The binder covers a patch of helices and loops, with a little strand, on the Transposase IS111A/IS1328/IS1533 N-terminal domain-containing protein from Acidobacteriota. This surface mixes small residues with polar, charged and hydrophobic side chains. All structures and outcomes here are computed predictions, and real binding may differ.

Target sequence: MIIIGCDFHPSWQQVAWLDRETGETGEQKLVHGSGEAQPFYKQLPRPALVGMEATGNCQWFIELVEDLGHVLWIGDAAQIRASYVRKQKNDRRDAGHILKLLAEGRFPRLWAPDREQRDLR

Starting binder, a 94-residue minibinder: HESPLERMRRHFQRAFRYADELIDLYEAWPHLSPGERRRAERREARIYARMDEVLDEIEEDADDANAPEYERFLEQLVALKKRAWALSQAARRQ

The starting design cannot be placed on the target with confidence. Each variant is made from, and compared with, the best design so far, called the working design. Mutations always refer to the binder.

## Variant 1: R92Y

Arg92, in binder helix 3, has no defined contacts while the pose is uncertain. With R92Y, the design is predicted to bind better. Tyr92 rests against target Gln59, and its broad ring may settle this end of the helix better than a flexible, charged chain. R92Y is carried forward.

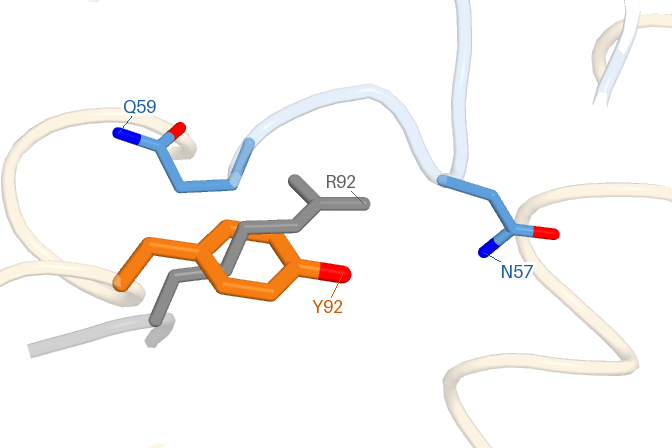
R92Y near target Asn57 and Gln59, with the old side chain gray, the new one orange and target residues blue. Throughout, dashed lines are the polar contacts of just the one model drawn; only those that persist from model to model count as bonds in the text.

## Variant 2: Y48E

Y48E replaces a helix 2 ring that lies on target Thr55 and Gly56. The variant scores far below the working design, and its pose becomes uncertain. Glycine leaves the loop backbone exposed, a surface that probably suits a flat ring much better than a carboxylate. Tyr48 stays.

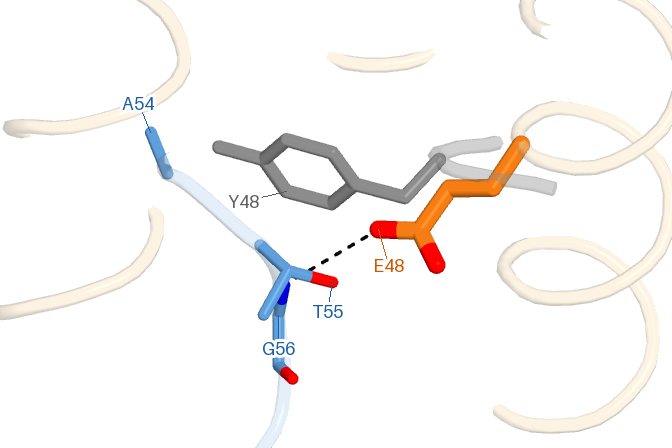
Y48E beside target Ala54, Thr55 and Gly56.

## Variant 3: Y48F

Y48F removes only the hydroxyl from the same ring over target Thr55 and Gly56. Predicted binding is weaker. Phe48 covers both residues and target Ala54, but binder Trp85 loses contact with target Cys58. The hydroxyl seems to matter, although no hydrogen bond explains why, and it is retained.

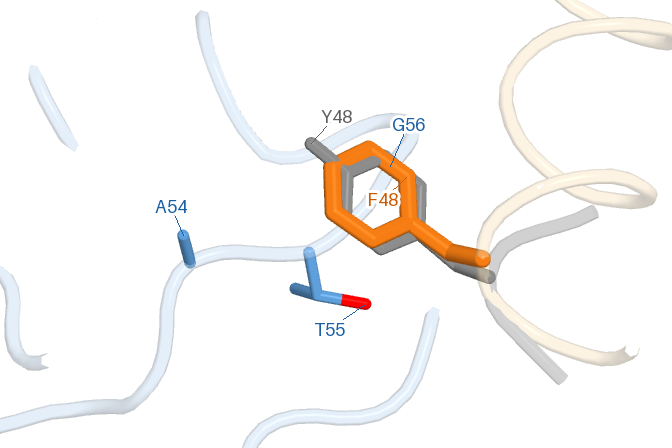
Y48F with target Ala54, Thr55 and Gly56.

## Variant 4: L77V

Leu77 in binder helix 3 only grazes target Ala78. After L77V, the modelled interface deteriorates and no reliable pose remains. So light a contact hardly explains this; valine's lower helix propensity or smaller size may unsettle the binder itself. Leucine is kept.

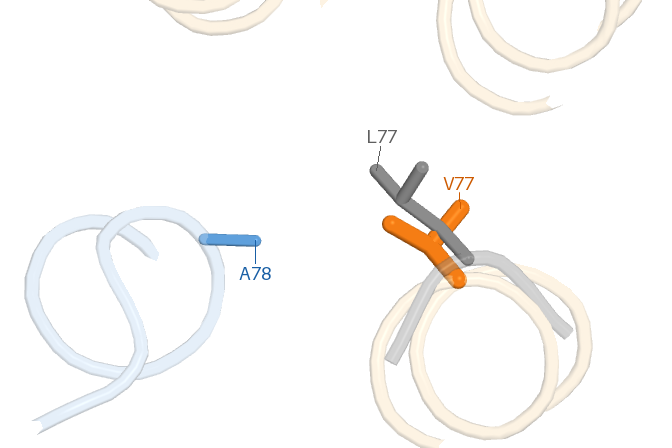
L77V next to target Ala78.

## Variant 5: A62E

A62E changes a binder loop residue with no lasting target contact. The variant scores about level with the working design. Glu62 finds no steady partner either, and a new salt bridge between binder Asp52 and target Arg93 brings no evident gain. The mutation is dropped.

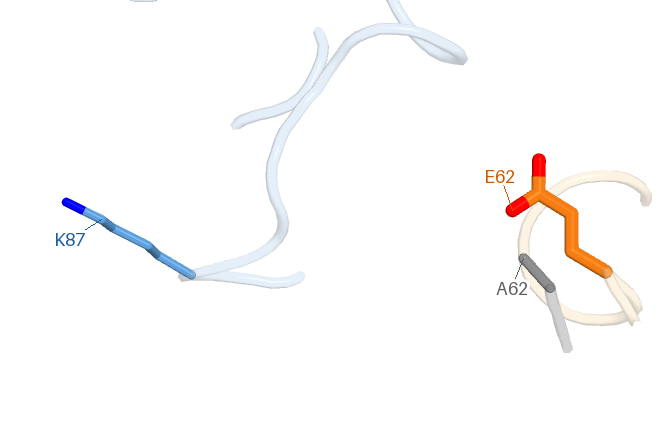
A62E with target Lys87.

## Variant 6: K81H

In binder helix 3, Lys81 lies against target Asp76 and forms a salt bridge with it. K81H is predicted to bind far more tightly. His81 packs against Asp76 and hydrogen-bonds to it. Elsewhere, binder Glu41 and Glu44 lose hydrogen bonds to target Asn57, and binder Asp52 stops packing on target Arg81. A compact, rigid ring may fit beside the aspartate better than a mobile lysine. K81H joins the working design.

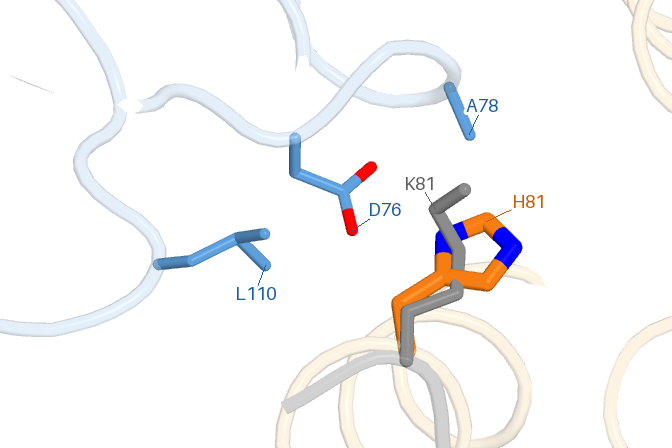
K81H among target Asp76, Ala78 and Leu110.

## Variant 7: E44Q, D52F and L74A

In binder helix 2, Glu44 rests on target Gly56, while Asp52 holds target Arg81 through a salt bridge and a backbone hydrogen bond. Leu74, in helix 3, contacts target Ala78. With E44Q, D52F and L74A together, predicted binding is much worse.

The pose shifts. Gln44 only brushes the target loop from Thr55 to Asn57, Phe52 lies on target Thr55 and Ala77, and Ala74 still meets Ala78. New contacts elsewhere, including a salt bridge from binder Glu59 to target Arg81, do not compensate. Lost polar pairing may contribute, but no single mutation can be blamed, and none is kept.

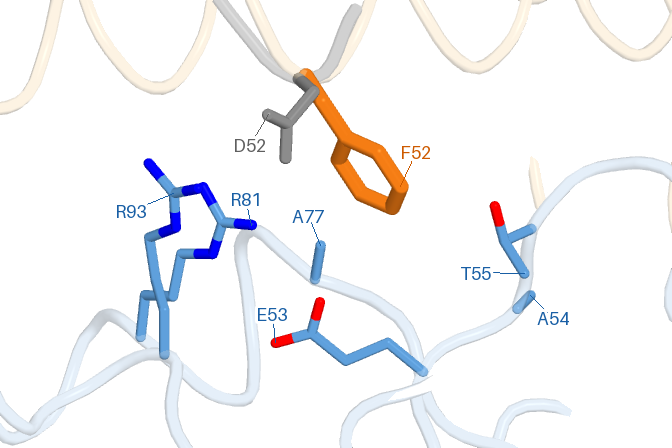
D52F with target residues including Thr55, Ala77 and Arg81.

## Variant 8: E59A

Binder Glu59, in helix 2, leans on target Arg81. E59A leaves predicted binding essentially unchanged. Ala59 touches target Arg81 and Arg92, binder Gln89 gains a hydrogen bond to target Gln59, and binder His81 stops packing on target Asp76. The acid appears dispensable, but the working design remains as it was.

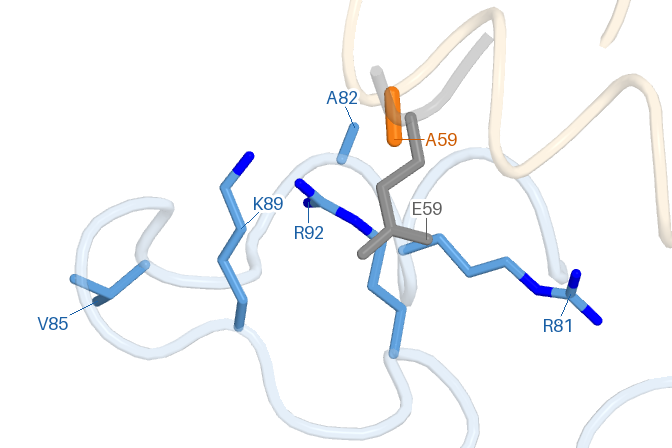
E59A near target Arg81, Ala82 and Arg92.

## Variant 9: Y48F

Y48F is now tested with His81 present, where binder Tyr48 still covers target Thr55 and Gly56. It scores below the working design. Phe48 keeps those contacts, and binder Gln89 gains a hydrogen bond to target Gln59. The contacts do not explain the loss, but the preference for tyrosine holds in both backgrounds, so it stays.

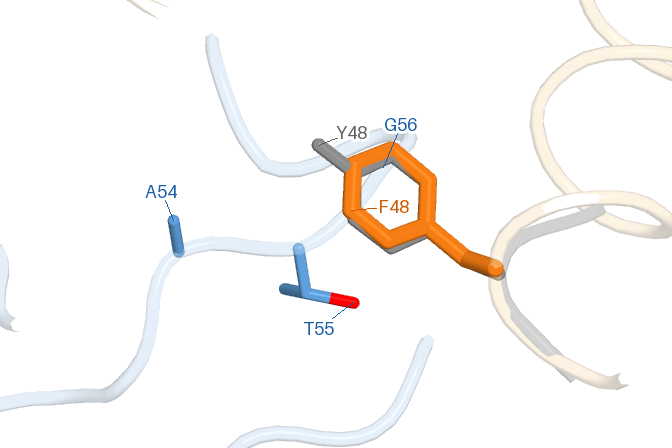
Y48F over target Ala54, Thr55 and Gly56.

## Variant 10: D52S, E59Q and Q89R

Binder Asp52 forms a salt bridge and a backbone hydrogen bond with target Arg81, and binder Glu59 rests on that same arginine. Gln89, in helix 3, lightly touches target Gln59 and Ile62. With D52S, E59Q and Q89R, the modelled interface improves.

Ser52 hydrogen-bonds to target Arg81, binder Gln59 lies against target Arg81 and Arg92, and Arg89 hydrogen-bonds to target Gln59. Binder Glu41 and Glu44 also regain hydrogen bonds to target Asn57. Neutral polar groups seem sufficient beside these arginines, though the gain belongs to the set as a whole. All three are carried forward.

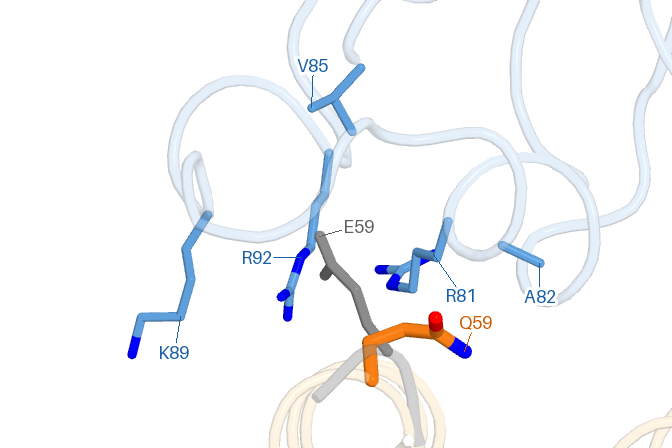
E59Q near target Arg81, Ala82 and Arg92.

## Variant 11: V78T

V78T puts a hydroxyl on a helix 3 residue that contacts target Gln79. The design is predicted to bind about as well as before. Thr78 hydrogen-bonds to target Asp76 and Gln79, and binder Leu74 and Leu77 add packing, but binder Glu41 and Glu44 lose their bonds to target Asn57. Gains and losses may cancel. Valine remains.

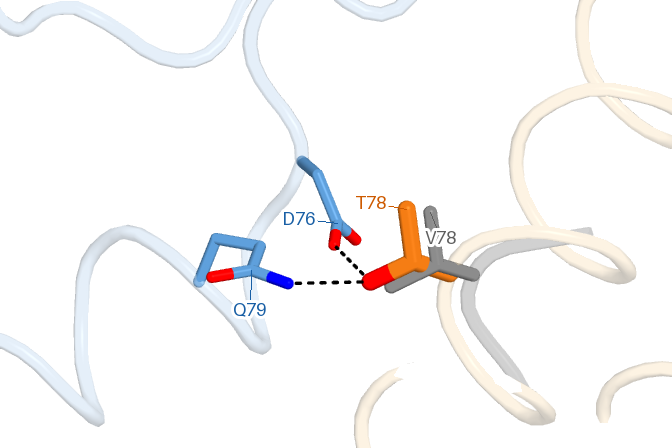
V78T beside target Asp76 and Gln79.

## Variant 12: A45T, L55E and K82M

In binder helix 2, Ala45 skims target Asn57 and Leu55 sits on target Ala77, Ala78 and Arg81; in helix 3, Lys82 rests on target Leu110. Combining A45T, L55E and K82M weakens predicted binding.

Thr45 grazes target Pro10 and Asn57, and Met82 reaches target Trp111 as well as Leu110. Glu55 forms a salt bridge with Arg81 but leaves Ala77, while hydrogen bonds to Asn57 are lost. A charge on the small hydrophobic patch may be costly, though its effect is not isolated. The set is discarded.

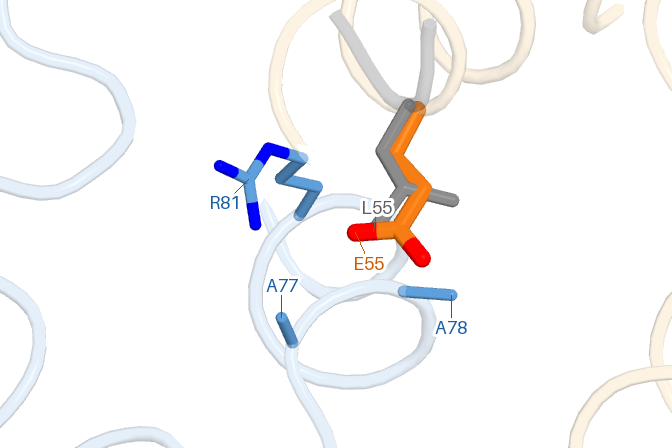
L55E against target Ala77, Ala78 and Arg81.

## Variant 13: P4S, A45D and Q59E

Pro4 in binder helix 1 has no steady target contact, Ala45 brushes target Asn57, and binder Gln59 lies on target Arg81 and Arg92. The combination of P4S, A45D and Q59E scores below the working design.

Ser4 has no regular partner, and Glu59 keeps Arg81 but loses Arg92. Asp45 hydrogen-bonds to the backbone of Asn57, while binder Glu41 and Glu44 lose their bonds to that residue. Another acid may disturb these neighbours, but the mutations cannot be separated. None is adopted.

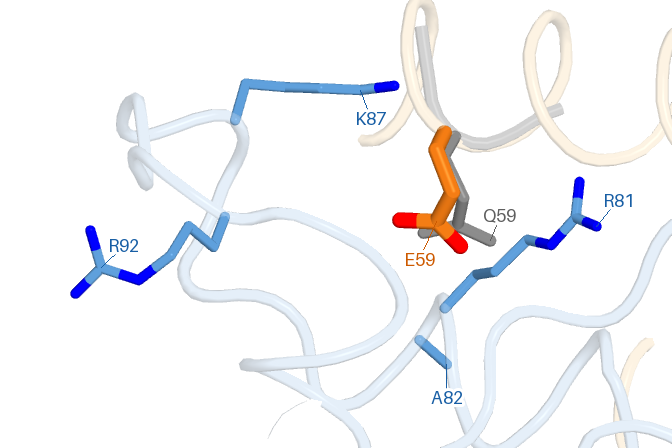
Q59E with target Arg81, Ala82, Lys87 and Arg92.

## Variant 14: R89Y

R89Y replaces the helix 3 arginine that hydrogen-bonds to target Gln59. The variant is predicted to bind more weakly. Tyr89 makes no lasting contact, and binder Glu41 and Glu44 let go of target Asn57. Arginine's flexible reach probably lets it find a partner that the ring misses, and it is retained.

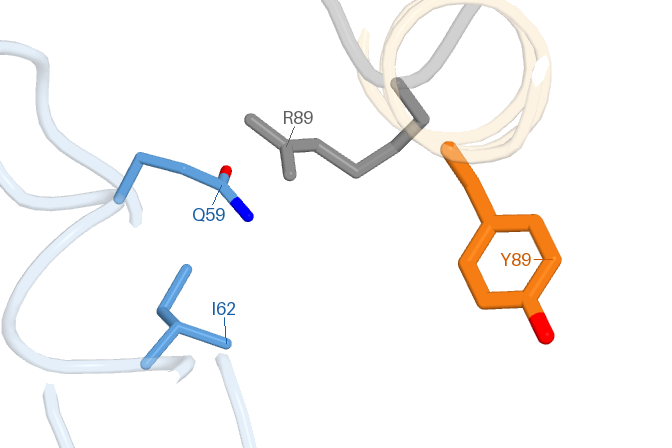
R89Y near target Gln59 and Ile62.

## Variant 15: E41Y

Glu41, in binder helix 2, hydrogen-bonds through its backbone to target Asn57. E41Y makes no appreciable difference to predicted binding. Tyr41 forms the same bond, which likely explains the tolerance: a backbone contact needs no particular side chain. The working design keeps Glu41.

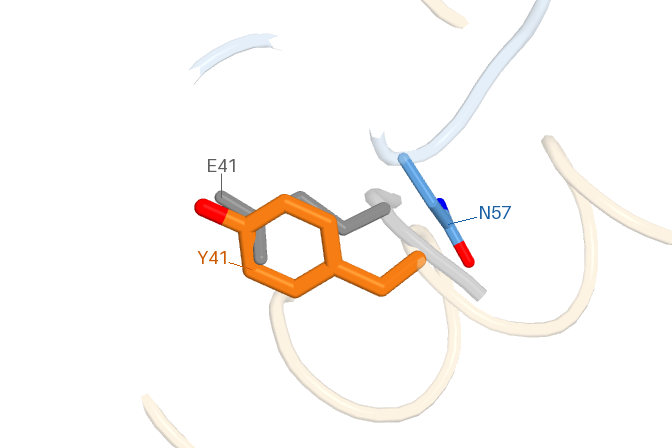
E41Y beside target Asn57.

## Variant 16: E44D

Binder Glu44 rests on target Gly56 and hydrogen-bonds to target Asn57, including its backbone. E44D shortens it by one methylene, and the modelled interface deteriorates sharply. Asp44 barely reaches either residue. Binder Glu41 loses its bond to Asn57, and binder His81 shifts its packing from target Asp76 to Leu110. Since the charge is unchanged, reach is the likely requirement. Glu44 stays.

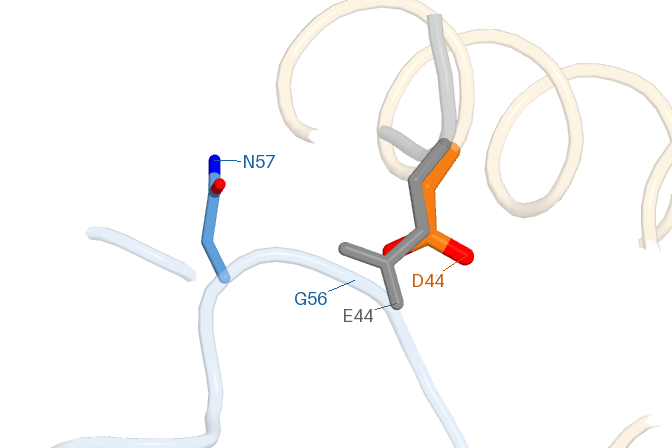
E44D near target Gly56 and Asn57, with the old binder laid onto the new pose.

## Variant 17: L55F

L55F enlarges the binder side chain seated on target Ala77, Ala78 and Arg81. Predicted binding is worse. Phe55 touches the same residues, but hydrogen bonds from binder Glu41 and Glu44 to target Asn57 are lost. The ring may nudge helix 2 out of place without gaining a partner. Leucine is kept.

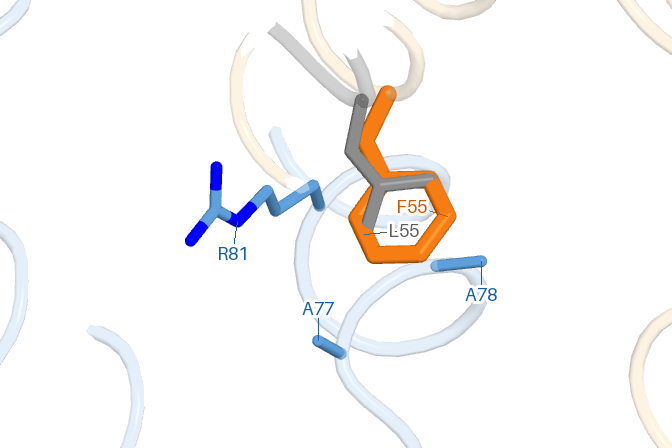
L55F against target Ala77, Ala78 and Arg81.

## Variant 18: H81Q

Binder His81 both packs against and hydrogen-bonds to target Asp76. H81Q scores far below the working design. Gln81 keeps the hydrogen bond without the packing, and binder Tyr48 loses target Ala54, although binder Gln59 and Leu77 gain contacts. As lysine also fares much worse, histidine's shape probably matters alongside its polarity. His81 remains.

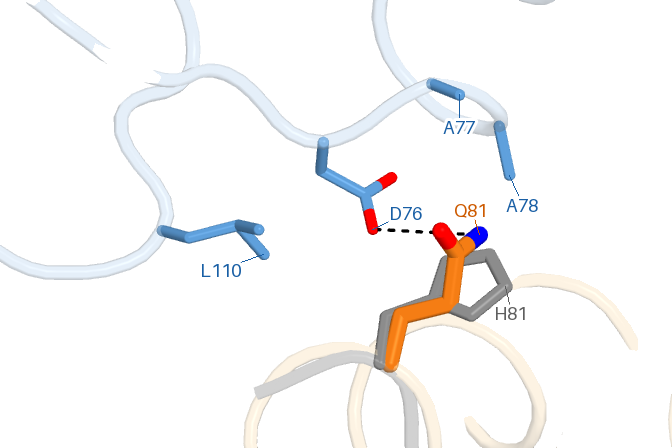
H81Q among target Asp76, Ala77, Ala78 and Leu110.

## Variant 19: S52E, L77I and H81Y

Binder Ser52 hydrogen-bonds to target Arg81, Leu77 grazes target Ala78, and His81 packs and hydrogen-bonds with target Asp76. With S52E, L77I and H81Y, the design is predicted to bind far more weakly.

Glu52 forms a salt bridge with target Arg93 but sits close to the like charge of target Glu53. Ile77 still only brushes Ala78, and Tyr81 lies on Asp76 without a hydrogen bond. Binder Asp56 and Trp85 gain contacts, while binder Gln59 leaves target Arg81. Repulsion and the lost bond to Asp76 are both plausible causes. The set is not kept.

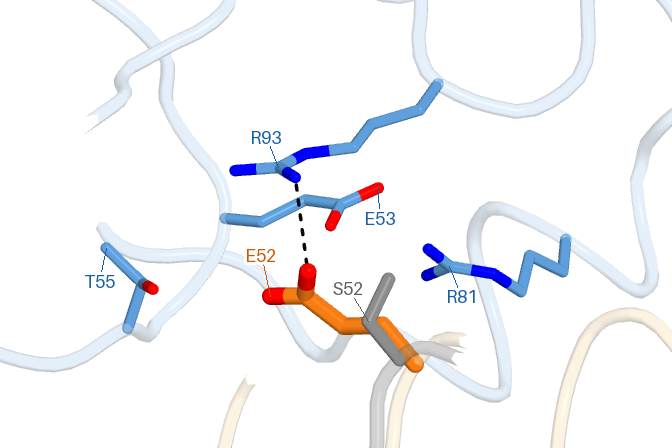
S52E among target Glu53, Thr55, Arg81 and Arg93.

## The final design

The best design overall is variant 10, carrying D52S, E59Q, K81H, Q89R and R92Y. It scores far above the start and has a confidently predicted interface.

Final sequence: HESPLERMRRHFQRAFRYADELIDLYEAWPHLSPGERRRAERREARIYARMSEVLDEIQEDADDANAPEYERFLEQLVALHKRAWALSRAAYRQ

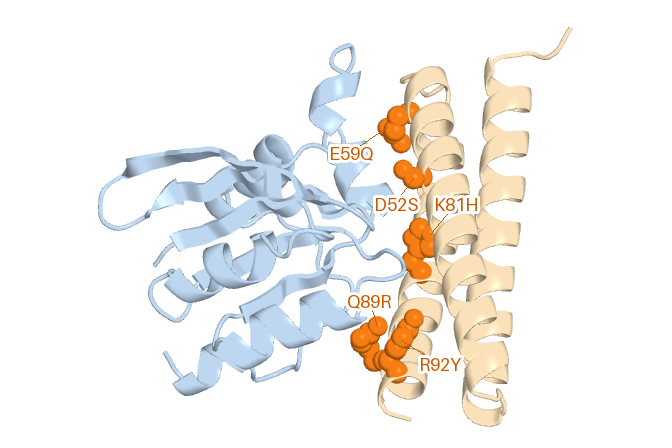
The whole final complex, with the target pale blue, the binder pale orange and side chains that differ from the start as orange spheres.

## What this target wants

Along binder helix 2, the predictions favor tyrosine at 48 over the target loop from Ala54 to Gly56, a full-length glutamate at 44 reaching target Asn57, and leucine at 55 on target Ala77 and Ala78. Binder Ser52, Asp56 and Gln59 surround target Arg81 with a hydrogen bond, a salt bridge and packing, respectively.

Along helix 3, they strongly favor histidine at 81 against target Asp76, with arginine at 89 and tyrosine at 92 meeting target Gln59. Binder Trp85 covers target Ala54, Ile62, Ile74 and Leu110, though no variant tests it. Binder positions 41, 59, 62 and 78 tolerate the single substitutions tried.

The predictions argue against shortening Glu44, replacing Tyr48 or His81, enlarging Leu55 or putting valine at 77. They also suggest caution with added acids near target Glu53 and Asn57. Extra salt bridges do not reliably improve the modelled interface; side-chain length and shape appear to count for more.